Scientist: The target is a ribosomal protein eL8/eL30/eS12/Gadd45 domain-containing protein from Candidatus Woesearchaeota, possibly a single domain of it. Its site combines helix and loop surfaces, and the binder is an antibody Fv.

Target sequence: MKKAGAKGIKAEKIKEYLDQRRLVIGTDRTISSLKRGRLEAVFITTNTPERVIKDIRHYAGISNAKVVPLKIPNEEFGIVCKKQYPISVAGVVKA

Starting heavy chain (HC) and light chain (LC): VH: QVQLQQSGAELVKPGASVKLSCKASGYTFTSYFLNWVRQRPEQGLEWIGWIYPKSGITQYNEKFKGKATLTTDTSSSTAYMQLSRLTSEDSAVYFCARVDSTGVLLYWGQGTLVTVSA VL: DIVMTQSPATLSVTPGDRVSLSCRASQSISDDLHWYQQKSHESPRLLIKYATELMSGIPSRFSGSGSGSDFTLSINSVEPEDVGVYYCQNDGSGVLTFGAGTKLELK

Structure prediction before any mutation:
């Protein structure tokens, strides 16, 4: 609750991951890293394709990575990640 | 077939404002970010900012906040940049440029020369 | 902001020369580095994106290499039409930054 007063609490955390160089951006790169067990979490957006969501949940279940559904579409997530293109999937590399 | 057609050269006095246009064709205007870039004589390229036409969201280089204002008219597939309080330091060629699907500036307009002269 | 430093500022060449243009980032930018060519009185032209990916329609004599903070644009046999200014550019921080350019000219 103490952080709930500011819009984009998840956005600020995502930007922190970017600064730490822990964010893997894009569907293919994220799935590859997930299959190798390198991720602790994977973000998906409100309009991530269903086939991609199924793949993400499958591999995350095997590797015990957390799947975090965002409440924003891929266009907005791209902006949060400081990119000029939509991002449907991104992952957080284990510390 | 992607084309960005920019408005013609401008000759203006210090203190004035100018509104430059960039008419897009050959693609879905609302689907791609559009960037503006300045090139002053003997100086390289400077990024001014971008606009996402679908939402109207903008991002500016801090150097150009208060100087440049980016807008679009989606019904005419046209992007605009207004430059205010012009000085001789604003004399330059101004480009609009669209990113490709990977966020890299691929398609460029032909540029608009702005000359600020007393 | 990330500073992109290009060297040399000017490179005088003879057709057929192999040349290398250097671009150095002030901090690691992975492969978020793009190369543009600008001929006199023209708009910039994207040559290479993400350090190494040659764009469609660009002659194969152009190539890019490097990652992290040191990048190179190579022309393995310069042609007269290659005269112009070459810029590197980074956009990984949400701010697009260009190098000052390397002017390629004929002797």
């Amino acid at each position: 609750m103490k952080k709930a007063g500011a819009k984009g609490i998840k956005a600020e955390k995502i930007k922190e991951y970017l600064d730490q160089r822990r964010l893997v951006i894009g569907t293919d790169r994220t799935i590859s890293s997930l299959k190798r067990g390198r991720l602790e979490a994977v973000f998906i957006t409100t309009n991530t394709p269903e086939r991609v969501i199924k793949d993400i949940r499958h591999y995350a279940g095997i590797s015990n990575a957390k799947v975090v559904p965002l409440k924003i579409p891929n266009e907005e997530f791209g902006i949060v990640c400081k990119k000029q293109y939509p991002i449907s999937v991104a992952g957080v590399v284990k510390a | 077939q992607v084309q960005l057609q920019q408005s013609g050269a401008e000759l203006v006095k210090p203190g004035a404002s100018v509104k430059l246009s960039c008419k897009a064709s050959g693609y879905t205007f609302t689907s791609y970010f559009l960037n503006w870039v300045r090139q002053r004589p003997e100086q390289g390229l400077e990024w001014i900012g971008w606009i996402y036409p679908k939402s109207g969201i903008t991002q500016y280089n801090e150097k150009f906040k208060g100087k440049a204002t980016l807008t679009t008219d989606t019904s005419s597939s046209t992007a605009y940049m207004q430059l205010s309080r012009l000085t001789s330091e604003d004399s330059a060629v101004y480009f609009c440029a669209r990113v490709d699907s990977t966020g890299v500036l691929l398609y460029w307009g032909q540029g608009t020369l702005v000359t600020v002269s007393a | 902001d990330i500073v992109m430093t290009q060297s040399p500022a000017t490179l005088s060449v003879t057709p057929g020369d192999r040349v290398s243009l250097s671009c150095r980032a002030s901090q690691s930018i992975s492969d978020d580095l793009h190369w543009y060519q600008q001929k006199s009185h023209e708009s910039p032209r994207l040559l290479i994106k993400y350090a190494t990916e040659l764009m469609s329609g660009i002659p194969s004599r152009f190539s890019g290499s490097g990652s992290g903070s040191d990048f190179t644009l190579s022309i393995n046999s310069v042609e007269p039409e290659d005269v112009g200014v070459y810029y590197c550019q980074n956009d990984g921080s949400g701010v697009l930054t260009f190098g000052a350019g390397t002017k390629l000219e004929l002797k």

Where do they meet?

Colleague: Every structure and binding effect here is computed, not measured. Numbering runs sequentially along each chain. HC Phe33, Trp50 and Ile57 cover target Ile79 on a helix, while HC Tyr52 and Lys54 meet target Glu75. Target Gln84, in a loop, lies against HC Phe33, Trp50 and Val99 and hydrogen-bonds to HC Asn35. Each mutant is compared with the template, the best design so far.

Scientist: What about HC Val99Gln with HC Thr102Met? The valine rests against target Gln84, and the threonine grazes target Tyr85.

Colleague: The predicted effect is strongly negative. No reliable binding pose emerges. Longer side chains may crowd the target loop, but neither edit can be blamed individually.

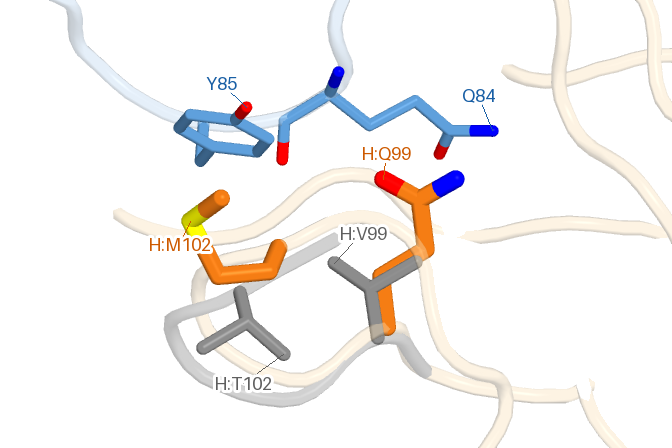
HC Val99Gln and Thr102Met overlaid on the template's pose near target Gln84 and Tyr85, with old side chains gray, new ones orange and target residues blue. The close-ups each come from a single predicted structure, whose polar contacts are dashed; some don't hold up in repeat predictions, and the text doesn't count them.

Scientist: And HC Asn35Trp with HC Ser101Asp? The asparagine hydrogen-bonds to target Gln84, and the serine brushes target Tyr85.

Colleague: That mutant scores far below the template, and its placement is uncertain. Replacing a small polar partner of Gln84 with a bulky ring is a plausible cause, though the aspartate could contribute.

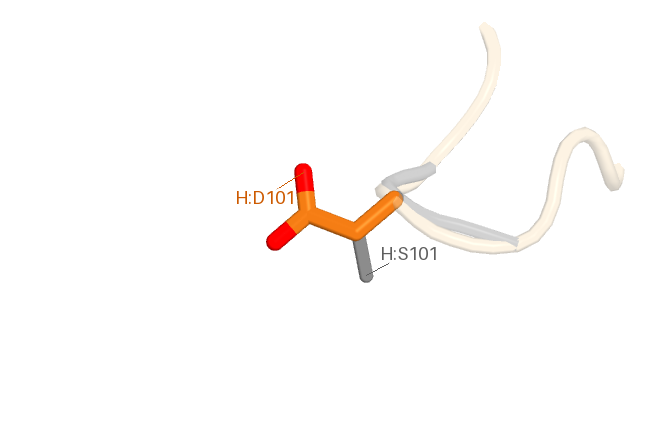
HC Ser101Asp overlaid on the template's pose.

Scientist: LC Asp91 makes slight contact with target Lys82. What does LC Asp91Ser do?

Colleague: It is predicted to strengthen binding and enters the template. The serine has no stable target contact in this mutant, so the contacts don't explain the gain.

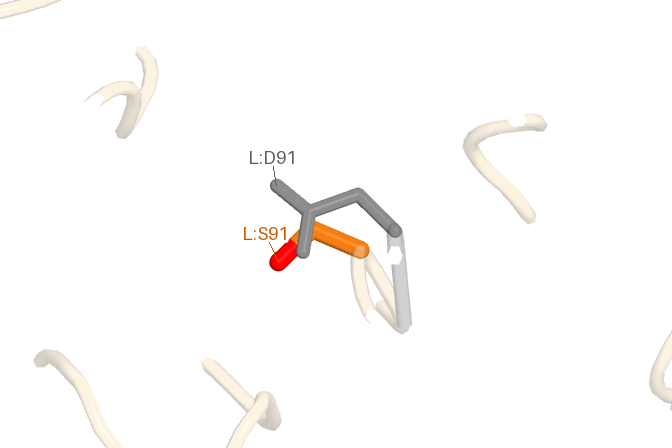
A close-up of LC Asp91Ser.

Scientist: How about LC Ser30Glu, where the serine has no consistent partner on the target?

Colleague: The predicted effect is positive, and the edit is kept. The glutamate forms a salt bridge with Arg21, in a target loop. Its added length and negative charge probably let it engage a residue that serine could not.

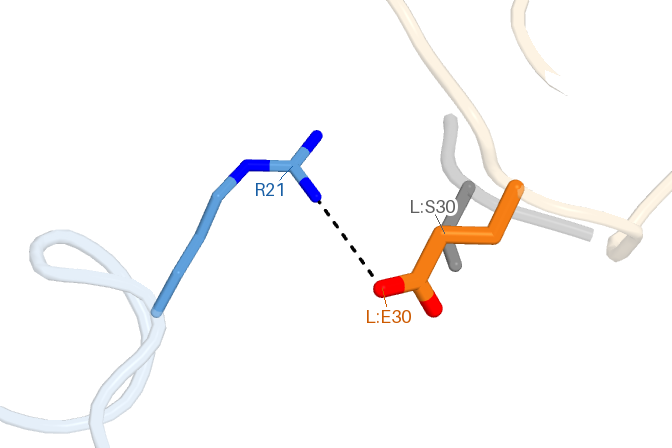
LC Ser30Glu with target Arg21.

Scientist: LC Glu53 also lacks a lasting contact. What happens with LC Glu53Thr?

Colleague: Predicted binding is essentially unchanged, so the template stays. The threonine finds no partner either, which may be why the swap matters little.

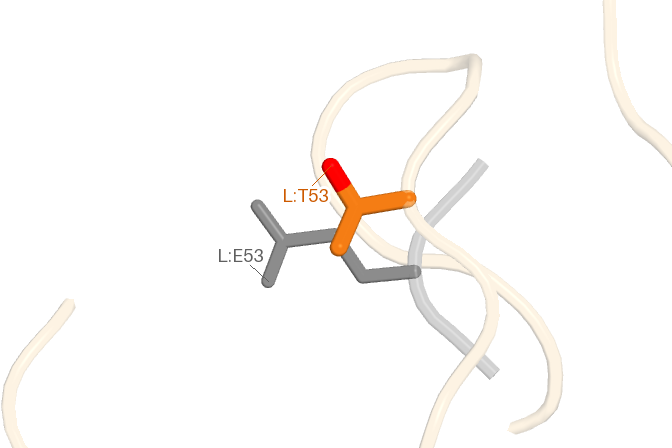
A close-up of LC Glu53Thr.

Scientist: What about HC Gly103Tyr? The glycine just reaches target Gln84 and Tyr85.

Colleague: It is predicted to bind far worse, with no dependable pose. There may be no room for a ring so near the target, or the antibody loop may need a backbone shape that glycine adopts easily.

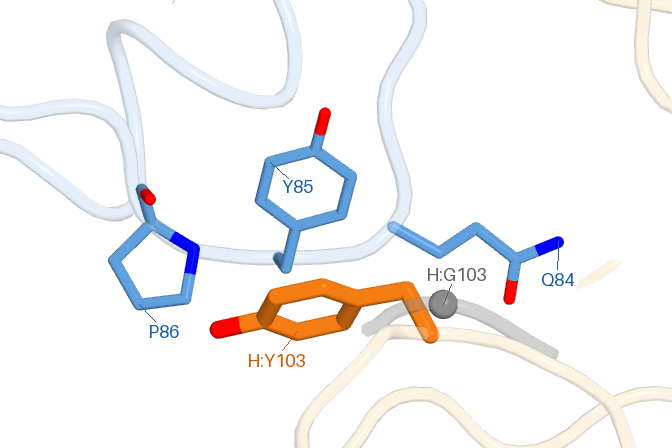
HC Gly103Tyr overlaid on the template's pose beside target Gln84, Tyr85 and Pro86.

Scientist: Suppose LC Glu53Thr comes with LC Gly92Tyr. Neither old residue holds a contact with the target.

Colleague: The pair scores above the template, and both edits carry forward. LC Tyr92 lies against target Arg21 and hydrogen-bonds to it, while HC Lys54 gains close contact with target Glu75. LC Thr53 still has no partner and was neutral alone, so the tyrosine probably supplies the gain. Aromatic rings suit arginine's flat, positively charged end.

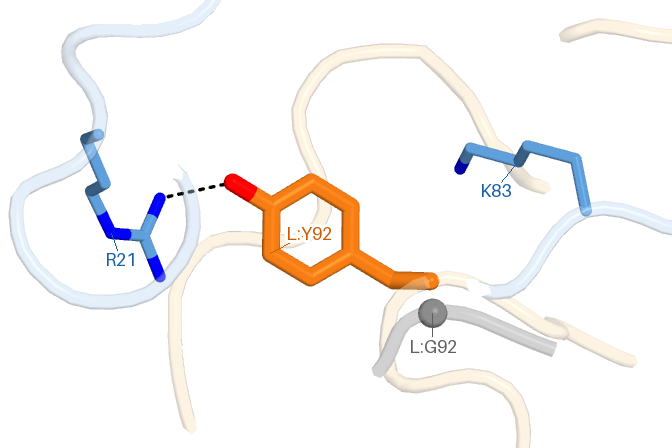
LC Gly92Tyr with target Arg21 and Lys83.

Scientist: And HC Ser101Gly with LC Leu96Gly? The serine skims target Tyr85, and the leucine skims target Gln84.

Colleague: Together they are predicted to weaken binding greatly. HC Gly101 still skims Tyr85, but LC Gly96 loses contact, and HC Lys54 no longer nestles against target Glu75. LC Asp32 gains a salt bridge to target Lys83, and LC Gly94 a backbone hydrogen bond to target Lys82. Looser loops or a cavity left by the leucine may outweigh those gains.

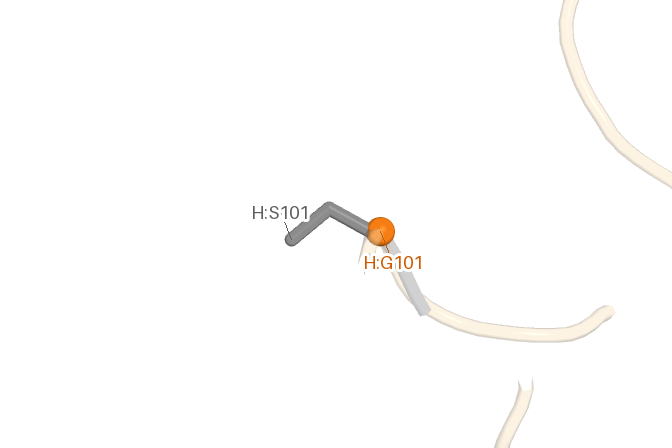
A close-up of HC Ser101Gly.

Scientist: HC Ile57 sits against target Ile79. How does HC Ile57Lys fare?

Colleague: It scores about level with the template and isn't adopted. The lysine only brushes target Glu76 and Ile79, suggesting that snug contact from this position is dispensable.

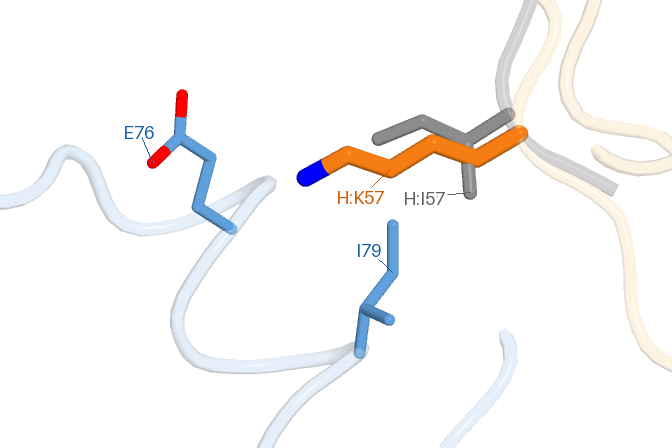
HC Ile57Lys with target Glu76 and Ile79.

Scientist: What about LC Glu30Asp with LC Tyr92Lys? In the current template, the glutamate only grazes target Arg29, while the tyrosine has its ring contact and hydrogen bond with target Arg21.

Colleague: The predicted effect is negative. LC Asp30 makes a salt bridge to Arg21, but LC Lys92 puts a positive charge beside that arginine. A backbone hydrogen bond between LC Ser28 and Arg21 disappears, as does HC Lys54's packing with target Glu75. Repulsion and loss of the ring are likely causes, though this mutant doesn't separate the edits.

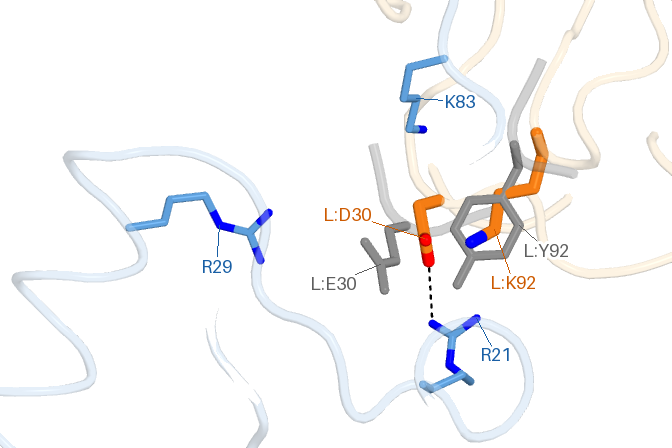
LC Glu30Asp and Tyr92Lys with target Arg21, Arg29 and Lys83.

Scientist: LC Ser28 has that backbone hydrogen bond to target Arg21. What does LC Ser28Asn do?

Colleague: The predicted effect is neutral, and serine stays. The bond persists with asparagine, presumably because a backbone bond depends little on the side chain.

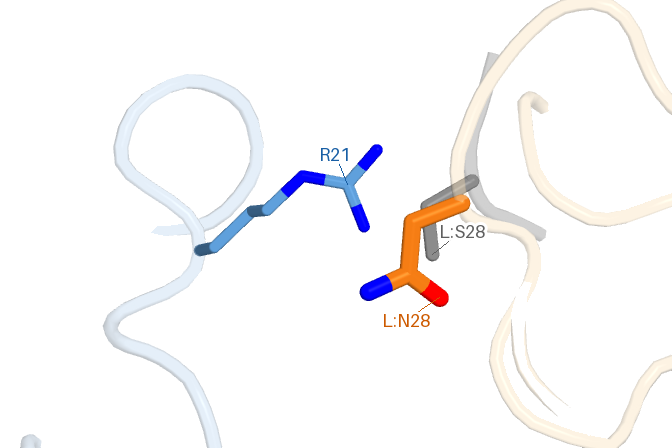
LC Ser28Asn with target Arg21.

Scientist: And LC Tyr92Arg alone, replacing the tyrosine that lies against target Arg21 and bonds to it?

Colleague: That mutant is predicted to bind worse. Like charges again sit close together, and HC Lys54 loses its packing with target Glu75. This supports the inference that a positive side chain is a poor substitute for the ring.

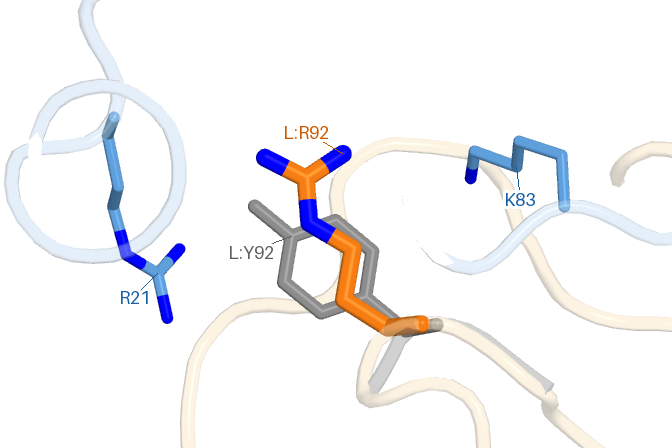
LC Tyr92Arg with target Arg21 and Lys83.

Scientist: LC Tyr50 lightly contacts target Tyr85. What about LC Tyr50Pro?

Colleague: It scores below the template. Proline makes no lasting target contact. The hydrogen bond from LC Tyr92 to target Arg21 also goes, along with HC Lys54's packing against target Glu75. Those wider losses suggest that proline alters the loop or shifts how the antibody sits.

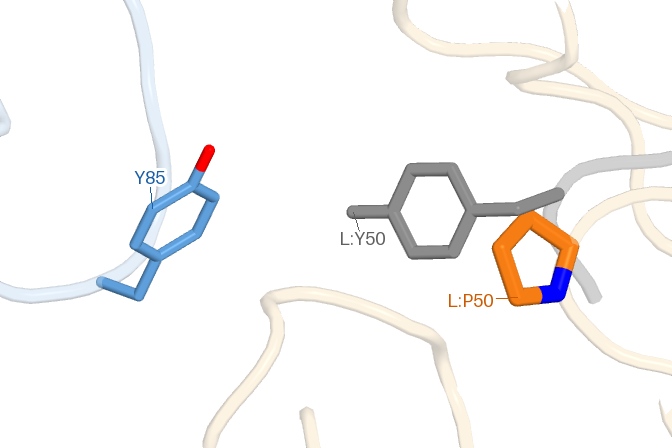
LC Tyr50Pro with target Tyr85.

Scientist: How about HC Phe33Tyr with HC Ile57His? Both old residues press against target Ile79, and the phenylalanine also meets target Gln84.

Colleague: The pair is predicted to weaken binding. HC His57 still meets Ile79, but HC Tyr33 keeps only its Gln84 packing, and HC Trp50 loses its hold on Ile79. Added polarity may disturb this hydrophobic cluster, with either edit potentially responsible.

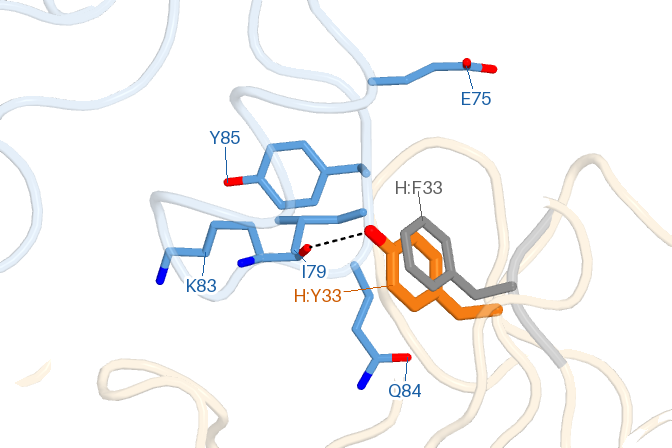
HC Phe33Tyr with target Glu75, Ile79, Lys83, Gln84 and Tyr85.

Scientist: What does LC Tyr92Phe do, given the tyrosine's ring contact and hydrogen bond with target Arg21?

Colleague: Predicted binding is about the same, so tyrosine remains. Phenylalanine keeps the ring contact without the hydrogen bond. Alongside the glycine, lysine and arginine results, that suggests the ring matters more than the hydroxyl.

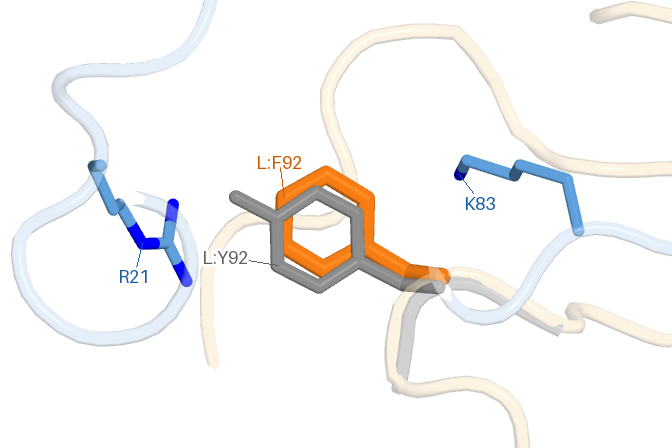
LC Tyr92Phe with target Arg21 and Lys83.

Scientist: And HC Phe33Glu with LC Asp32Tyr? The phenylalanine contacts target Ile79 and Gln84, and the aspartate grazes target Lys83.

Colleague: The mutant scores far below the template and has no trustworthy pose. A charge beside hydrophobic Ile79 could be costly, but so could exchanging an acid for a bulky ring near Lys83.

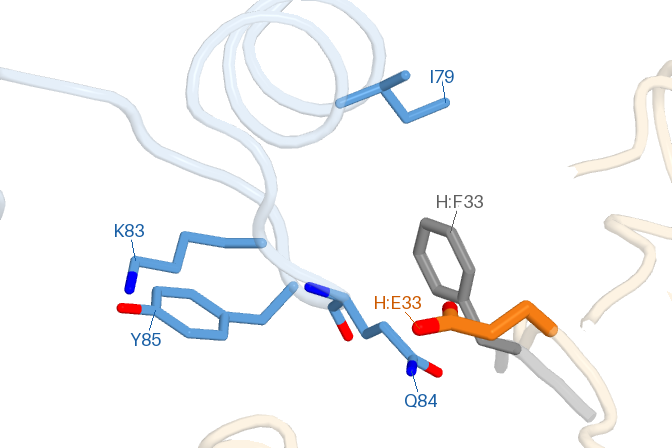
HC Phe33Glu overlaid on the template's pose near target Ile79, Lys83, Gln84 and Tyr85.

Scientist: What about LC Ser91Gly with LC Leu96Val? In this template the serine brushes target Lys82, and the leucine brushes target Gln84.

Colleague: It is predicted to bind worse. LC Gly91 now grazes target Lys83, and LC Val96 still just reaches Gln84. LC Asp32 gains a salt bridge with Lys83, while HC Lys54's packing against target Glu75 is lost. Smaller side chains may support the loop less well, though their separate effects are unknown.

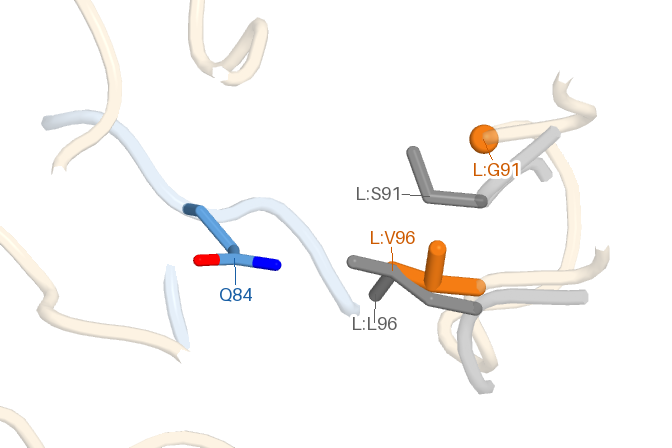
LC Ser91Gly and Leu96Val with target Gln84.

Scientist: Which design is best overall?

Colleague: The template carrying LC Ser30Glu, Glu53Thr, Asp91Ser and Gly92Tyr, with HC unchanged. It is predicted to bind far better than the start, and its interface is modelled with confidence.

Its sequence: VH: QVQLQQSGAELVKPGASVKLSCKASGYTFTSYFLNWVRQRPEQGLEWIGWIYPKSGITQYNEKFKGKATLTTDTSSSTAYMQLSRLTSEDSAVYFCARVDSTGVLLYWGQGTLVTVSA VL: DIVMTQSPATLSVTPGDRVSLSCRASQSIEDDLHWYQQKSHESPRLLIKYATTLMSGIPSRFSGSGSGSDFTLSINSVEPEDVGVYYCQNSYSGVLTFGAGTKLELK

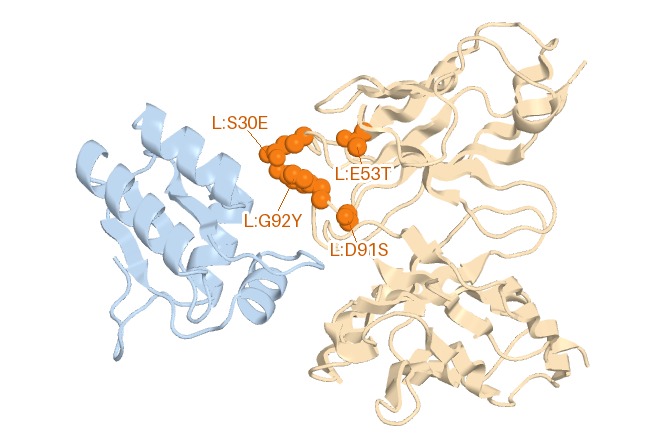
The final complex, with the target pale blue, the binder pale orange and side chains that differ from the start as orange spheres.

Scientist: So what does this target want from a binder?

Colleague: The predictions favor aromatic HC Phe33 and Trp50 over target Ile79 and Gln84, with compact HC Val99 and hydrogen-bonding HC Asn35 also meeting Gln84. Target Glu75 takes a hydrogen bond from HC Tyr52 and a salt bridge from HC Lys54. HC position 57 tolerates isoleucine or lysine.

On LC, they favor tyrosine or phenylalanine at 92 against target Arg21, with serine or asparagine at 28 providing a backbone hydrogen bond. Glutamate at 30 and serine at 91 are also favored, although the glutamate's salt bridge doesn't persist and the serine's benefit is unexplained.

They argue against positive charge at LC 92, proline at LC 50 and a bulky ring at HC 103. Less certainly, because those edits come in pairs, they disfavor enlarging HC 35 or 99, making HC 33 more polar, and shrinking LC Leu96.